# Changes at a charged helical site on a RecX protein

An aspartate flanked by lysines on both sides marks the surface studied here, part of a regulatory protein RecX from a Paludibacteraceae bacterium. The binder is a minibinder of 85 residues. Every structure is a computer model and every outcome a prediction scored on those modelled interfaces; nothing has been measured, and whether any of these designs truly binds is unknown.

Target sequence: MKKTITYEEALAKSASLCSLSEKCISDIQKKLLSWGINSEDGEKIIGRLLQERYIDENRFAKFFVKDKHRFAKWGKGKIIHSLKEKGISSENIQEAIEQIEEEDYSEQLETLLKAKFKSIKYKNAYDAKAKLIRFGLGRGFEYDAILDAIKKFDIEE

Starting binder sequence: SREEIREALEKLINYLEERLDEEDVPLLYQLVDIVMNDDADVFLDLIEDIAEDEDDDDDEDDEDRQLKILERVFYRFKMRQEYRQ

Modelled complex:
């Protein structure tokens, strides 16, 4: 059997992970479990990372929102769901979501749907709109925002 | 492997150095130093995490996709450095 790493090695690797990218508590808990670190040592490591500000869940939530919105092109619904799955508090989620400027959010959705429209196959305008709505909802965007975005680039003709 | 990491870092440097604002270039080299000193496994973990987020974009070739992942690695590092310990 492959042996577990030591407490000191796990602490060092955890700090290295946090130094390269923002991590939340649950991210590090999963790594510690995968390395075979027992529950007691895991709690000590997490406590050290929090004390030394390697982990800050308010900071993590703000990073996560910026990263997923900008690069993964997720809507607020998907971002919120994922943060909840990671155990981030409702207060931290709300503060992080408030960073999104409504104009930027709307423009990104419009751009995303225009790009998707170029790749879909459809029978008529109604079918195209239905496919775009499903796509936008699947990425976590709001129904009314999707409808507004579709109107702007005019599928009819 | 360590040679694959060095090659990935060289691609990252070649792609980003002329595209970044002057103030961000030192951060790029800080990332390179960190990865080269001991954290190849941590760097690969970050790449894999980002790769799982990628959308299905059929018009991208493999090199363009790799460069986007590497660019995102740098951006995550930059955002992390905006908070000092």
């Amino acid at each position: 059997m492959k042996k577990t790493i030591t407490y000191e090695e796990a602490l060092a690797k955890s700090a290295s992970l946090c130094s390269l990218s923002e991590k939340c508590i649950s991210d590090i808990q999963k790594k510690l479990l995968s390395w075979g670190i027992n529950s007691e040592d895991g709690e000590k490591i997490i406590g050290r990372l929090l004390q030394e500000r390697y982990i800050d869940e308010n900071r993590f939530a703000k990073f996560f929102v910026k990263d997923k919105h900008r690069f993964a092109k997720w809507g607020k619904g998907k971002i919120i769901h994922s943060l909840k799955e990671k155990g981030i508090s409702s207060e931290n989620i709300q503060e992080a979501i408030e960073q999104i400027e409504e104009e930027d959010y709307s423009e990104q959705l419009e751009t995303l749907l225009k790009a998707k429209f170029k790749s879909i196959k459809y029978k008529n305008a109604y079918d195209a709109k239905a496919k775009l709505i499903r796509f936008g909802l699947g990425r976590g965007f709001e129904y009314d925002a999707i409808l507004d975005a579709i109107k702007k680039f005019d599928i009819e003709e | 492997s360590r040679e694959e990491i060095r090659e990935a870092l060289e691609k990252l440097i070649n792609y980003l150095e002329e595209r970044l604002d002057e103030e961000d270039v030192p951060l790029l080299y800080q990332l390179v130093d960190i990865v080269m000193n001991d954290d190849a496994d941590v760097f690969l973990d970050l790449i894999e995490d980002i790769a799982e987020d990628e959308d299905d974009d059929d018009d991208e070739d493999d090199e363009d996709r790799q460069l986007k992942i590497l660019e995102r690695v740098f951006y995550r590092f930059k955002m992390r450095q905006e908070y000092r310990q």

The aspartate is the target's D67, between K66 and K68 on a helix that also presents R59, K62, F63 and F71. Beside it lies a second patch, L17 to L20 at the end of another helix, running into a loop with S21, E22 and K23. The site therefore mixes positive charge, two acids and a few exposed nonpolar side chains.

In the starting model, the binder meets this surface with helices 2, 3 and 4. On helix 4, R72 and R76 form salt bridges with the target's D67, Y75 lies on F71, and R80 pairs with E22. On helix 3, V42 covers S16, L17 and L20, while the acids D45 and D53 pair with K31 and K68. Each mutant below is compared with the working design, meaning the best one so far.

## D39Y/D41E/V42M

This mutant, with D39Y in a loop and D41E and V42M on helix 3, scores below the working design, which stays as it is. Before the changes, V42 rests on the target's S16, L17 and L20, D41 only grazes K13, and D39 has no lasting contact. The model of the mutant is too uncertain to read new contacts from, so the contacts do not explain the drop, and it cannot be assigned to any one change.

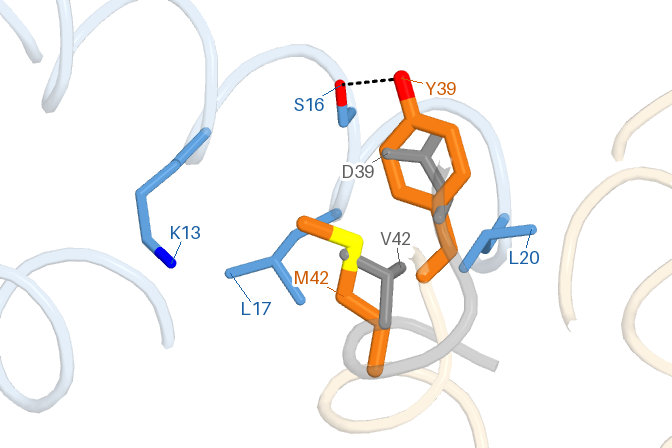
Close-up of V42M and D39Y with the target's K13, S16, L17 and L20; the old side chains are gray, the new ones orange and the target's residues blue. Only one of the repeated predictions is pictured each time, with dashes for its possible hydrogen bonds; the text goes by what most predictions agree on, which may be fewer bonds.

## V42F/Y75H/R80W

Changing V42 on helix 3 together with Y75 and R80 on helix 4 leaves predicted affinity about level, and the working design is kept. F42 retains L20 but loses S16 and L17. H75 still lies on F71. W80 gives up R80's salt bridge with E22 and instead reaches L20 and F63, with hydrogen bonds to the backbone of S19 and L20. The binder also shifts in its modelled position, so these gains and losses may offset one another, and no single change can be judged.

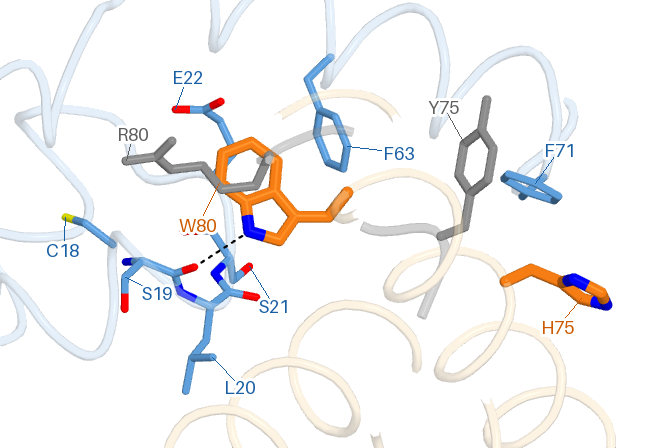
Close-up of R80W and Y75H with the target's C18, S19, L20, S21, E22, F63 and F71.

## R80M

Made alone, R80M on helix 4 gives a mutant with higher predicted affinity, and it becomes the working design. R80 had a salt bridge with the target's E22 and a hydrogen bond to the backbone of C18, but it also sat near the like-charged R59. M80 drops all of these and lies against L20, S21 and F63. Nearby, R76 gains a hydrogen bond to S21. A likely reason is that an uncharged, nonpolar side chain suits L20 and F63 better than an arginine does.

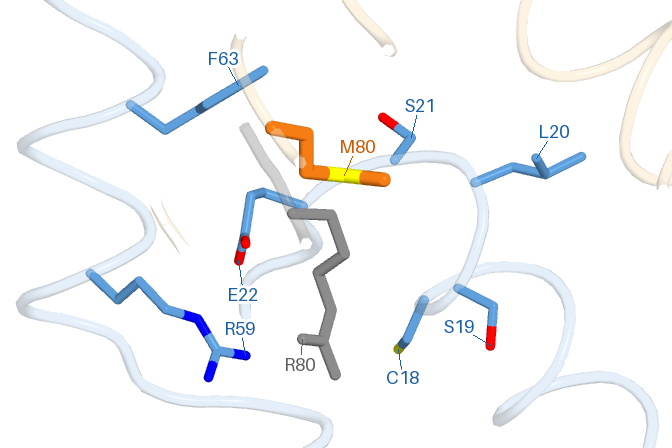
Close-up of R80M with the target's C18, S19, L20, S21, E22, R59 and F63.

## S1G/I34F/L44E

The mutant joining S1G at the N-terminus, I34F on helix 2 and L44E on helix 3 scores on a par with the working design, so none of the three is adopted. Residues 1 and 44 have no lasting contact with the target before or after. Only position 34 changes at the interface: I34 touches L20 lightly, and F34 covers it more fully. The larger ring's extra contact brings no visible gain in this combination, though an effect hidden by the other two changes cannot be excluded.

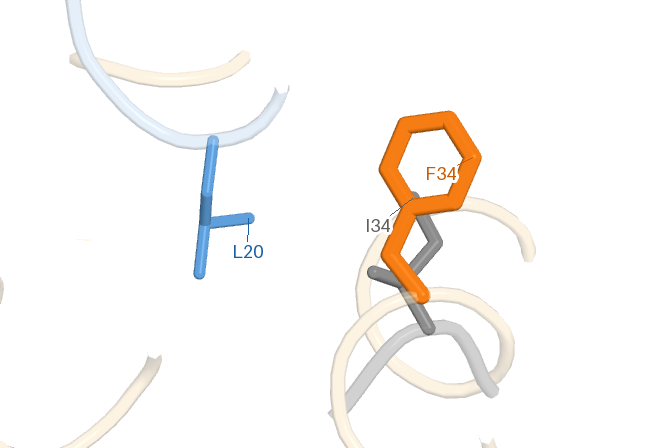
Close-up of I34F with the target's L20.

## D41R

D41R, a single change on helix 3, lowers predicted affinity, and D41 is retained. In the working design D41 forms a salt bridge with the target's K13; R41 instead brings a second positive charge close to that lysine. Repulsion between like charges is the probable cause. Contacts farther away shift too, including the loss of the salt bridge between D55 and R139, so the effect may not be wholly local.

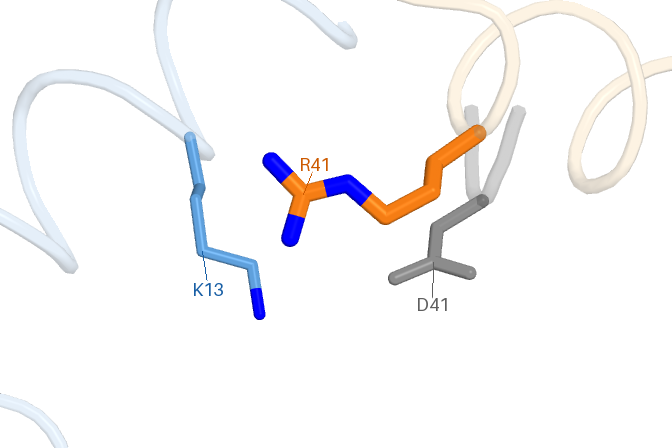
Close-up of D41R with the target's K13.

## D21S/L46G/Y83L

With D21S in a loop, L46G on helix 3 and Y83L on helix 4, predicted affinity is far higher, and all three changes are carried forward. Position 21 has no lasting contact in either version, and G46 gives up L46's slight touch on L20 and S21. At position 83, Y83 meets only R59, whereas L83 meets R59, K62 and F63. A nonpolar leucine beside F63 is a plausible contributor, but the changes were never separated, so the credit remains shared.

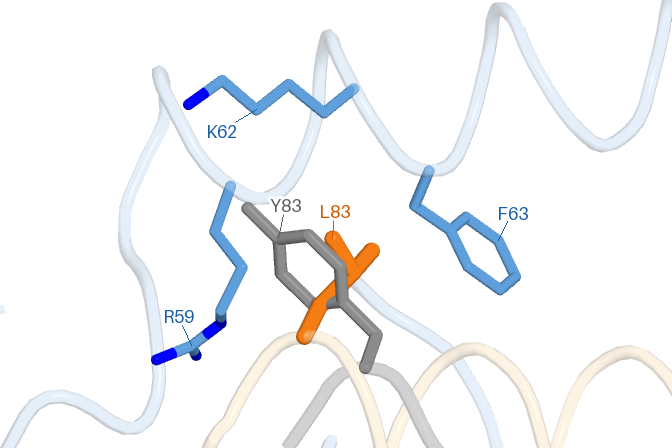
Close-up of Y83L with the target's R59, K62 and F63.

## F77Y

F77Y on helix 4 makes almost no difference: the mutant scores level with the working design, which keeps F77. The phenylalanine grazes the target's S19 and L20, and the tyrosine grazes only S19. Both side chains are aromatic and both touch the target lightly, which probably explains why the added hydroxyl matters so little.

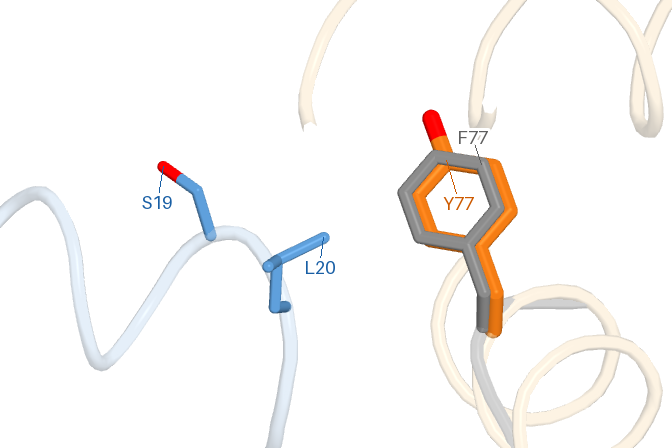
Close-up of F77Y with the target's S19 and L20.

## L31F/L83P/R84E

L31F on helix 2, combined with L83P and R84E on helix 4, produces a mutant that scores far below the working design and is set aside. F31 fills in against L20, where L31 barely reached. P83, however, loses the contacts with R59, K62 and F63, and E84 loses R84's salt bridge with the target's E22 and its hydrogen bond to the backbone of C18. These losses fit the large drop, although their separate shares are unknown.

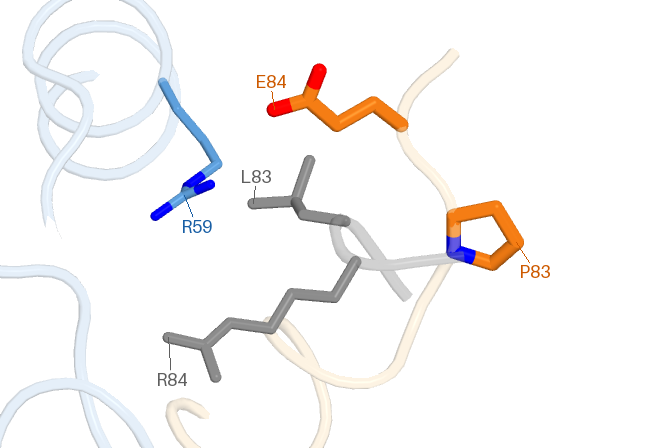
Close-up of R84E and L83P with the target's R59, the old binder laid onto the new pose.

## R76Q

Replacing R76 on helix 4 with glutamine lowers predicted affinity, so the arginine stays. R76 has a salt bridge with D67, a hydrogen bond to S21 and contact with F63. Q76 still touches F63 and D67 and hydrogen-bonds to D67, but it has no charge to pair with the aspartate and no longer bonds to S21. The missing positive charge is the likeliest reason for the loss.

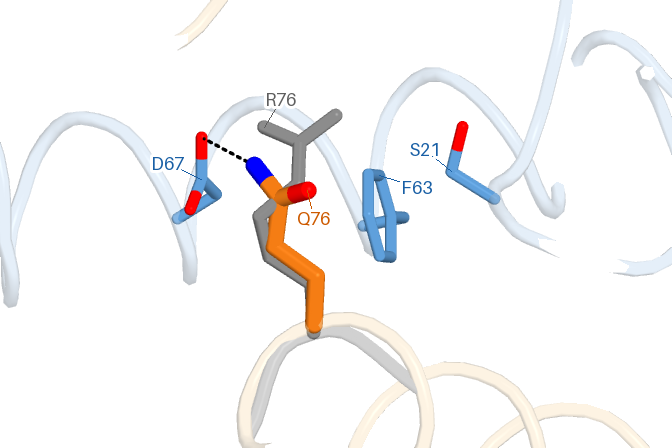
Close-up of R76Q with the target's S21, F63 and D67.

## D41N

D41N, again a single change on helix 3, leaves the prediction essentially unchanged, and the working design keeps its aspartate. The salt bridge between D41 and the target's K13 disappears, and N41 makes no lasting contact in its place. This suggests that the pairing with K13 adds little here, whereas the D41R result suggests that a positive charge at the same position is harmful.

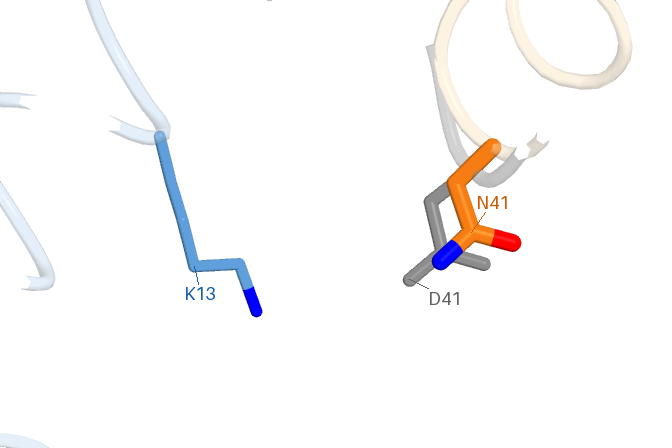
Close-up of D41N with the target's K13.

## R72K/R76K

Swapping two helix 4 arginines for lysines, R72K and R76K, sends predicted affinity far down, and both arginines are kept. R72 has a salt bridge with D67 and lies on F71; K72 has no lasting contact at all. K76 keeps a salt bridge with D67 but loses the hydrogen bond to S21 and the contact with F63. Positive charge alone therefore seems not to be enough, though the pair does not show which position matters more.

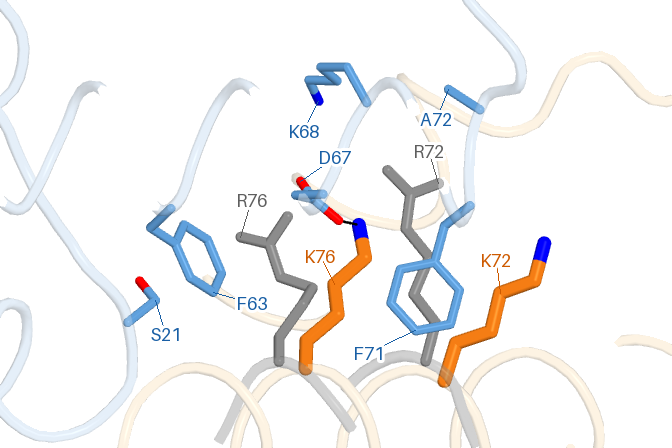
Close-up of R76K and R72K with the target's S21, F63, D67, K68, F71 and A72.

## Y75E

The mutant with Y75E on helix 4 scores far below the working design, and Y75 remains. The tyrosine lies against the target's F71; E75 still touches that ring, but as a charged side chain with no aromatic face of its own. That mismatch probably accounts for much of the loss. Neighbouring contacts weaken as well, with L83 losing R59 and K62.

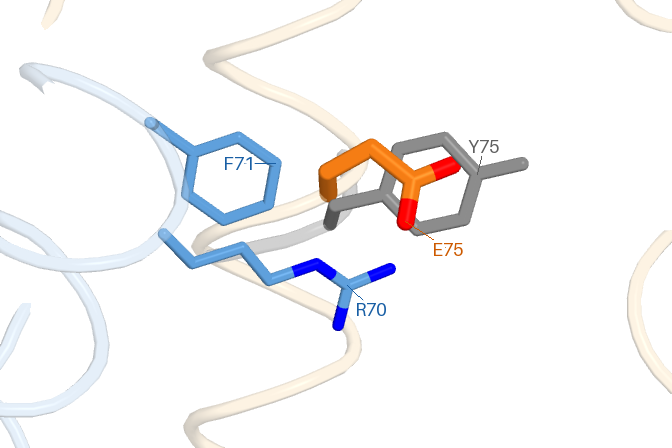
Close-up of Y75E with the target's R70 and F71.

## F77I/M79Q/R84K

Three helix 4 changes together, F77I, M79Q and R84K, give a far lower predicted affinity, and none is adopted. In the working design F77 grazes S19 and L20, M79 lies over F63, K66 and D67, and R84 pairs with E22. The mutant's modelled placement is not reliable enough to describe its contacts, so the cause stays open.

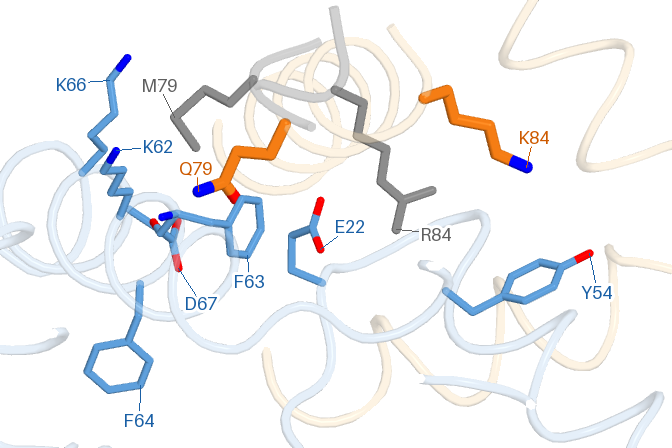
Close-up of R84K and M79Q with the target's E22, Y54, K62, F63, F64, K66 and D67, the variant laid onto the earlier design's pose.

## D53R/E54K

Reversing two charges, with D53R at the end of helix 3 and E54K in the loop after it, puts the mutant far below the working design, which is unchanged. D53 forms a salt bridge with the target's K68 and touches A72, while E54 only brushes K78. Neither R53 nor K54 holds a lasting contact. Positive side chains are a poor match for a surface lined with lysines, which likely explains the drop, but the two changes are not separated.

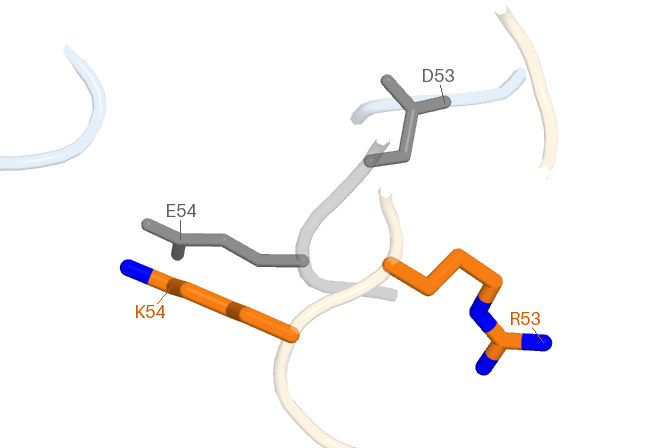
Close-up of D53R and E54K, the old binder laid onto the new pose, with no target residue close enough to be drawn.

## I34Q/D41S

Joining I34Q on helix 2 with D41S on helix 3 raises predicted affinity, and the mutant becomes the working design. I34 lay on L20; Q34 hydrogen-bonds to the backbone of S19 instead, while the binder's F43 moves onto L20. S41 replaces the salt bridge with K13 by a hydrogen bond. Polar side chains able to hydrogen-bond may suit both places, but the gain belongs to the pair.

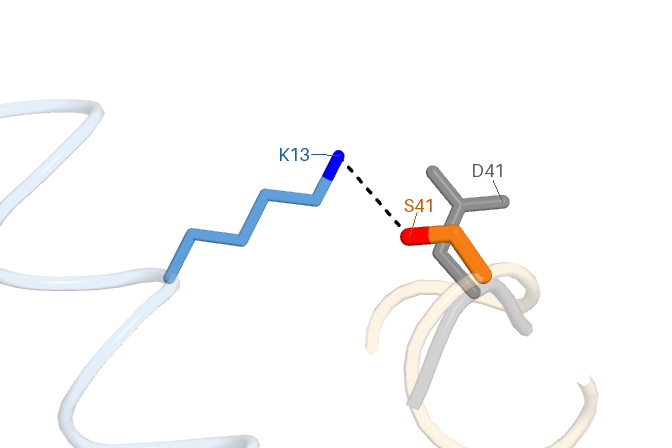
Close-up of D41S with the target's K13.

## D33K/D55E

D33K on helix 2 with D55E in the loop after helix 3 scores about the same as the working design, and neither change is taken up. Position 33 has no lasting contact in either form. D55 has a salt bridge with the target's R139, which E55 reduces to a slight touch. The pairing with R139 thus appears to add little, unless D33K masks a loss.

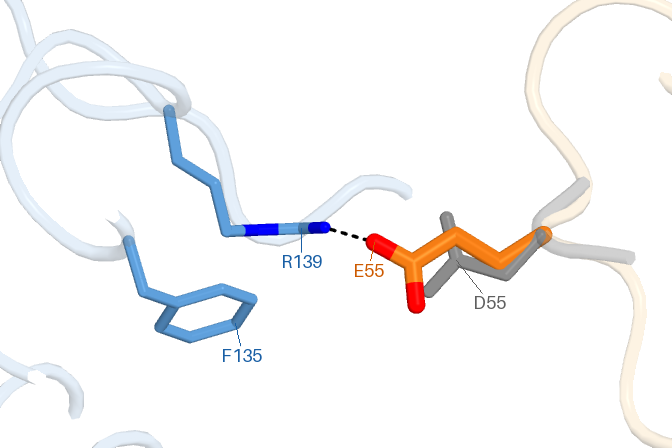
Close-up of D55E with the target's F135 and R139.

## The resulting design

The best design overall is the I34Q/D41S mutant, which also carries R80M, D21S, L46G and Y83L. Its predicted affinity is far higher than that of the starting design, and its modelled interface is confident.

Best binder sequence: SREEIREALEKLINYLEERLSEEDVPLLYQLVDQVMNDDASVFLDGIEDIAEDEDDDDDEDDEDRQLKILERVFYRFKMMQELRQ

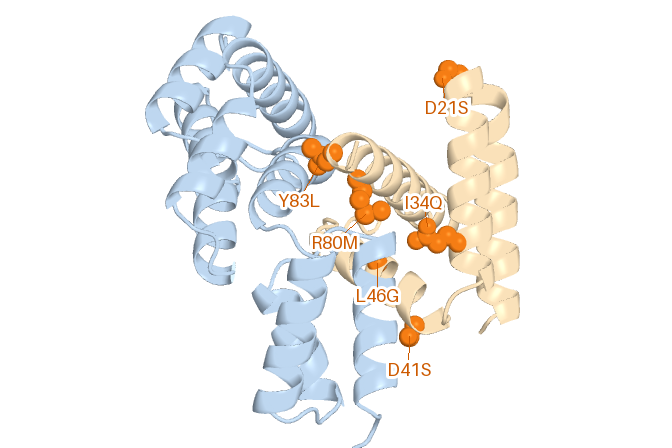
The whole final complex, with the target in pale blue, the binder in pale orange and the side chains that differ from the start as orange spheres.

## What this target wants from a binder

The predictions favor a helix 4 that carries most of the interface. Facing D67, they favor arginine at position 76, where glutamine alone scores lower; arginine at 72 also looks worth keeping, though it was tested only alongside 76. Against F71, position 75 favors an aromatic side chain. Glutamate there is strongly disfavored, while histidine was tolerated within a combination.

Near L20 and F63, position 80 favors methionine over arginine, the clearest single gain. Leucine at 83 fits the same nonpolar patch, but its benefit was never isolated. Arginine at 84 pairs with E22, and both combinations that replaced it scored far lower, so keeping it is the cautious choice.

On helix 3, the predictions favor an acid at 53, facing K68, again with the doubt that comes from a paired change. D45, which pairs with K23 and K31 in the best design, was never varied. Position 41 near K13 accepts neutral polar side chains but not arginine. Glutamine at 34 looks promising only as part of a pair.

The main things to avoid are positive charge facing the target's lysines, acid against F71, and the loss of arginine's contacts around D67.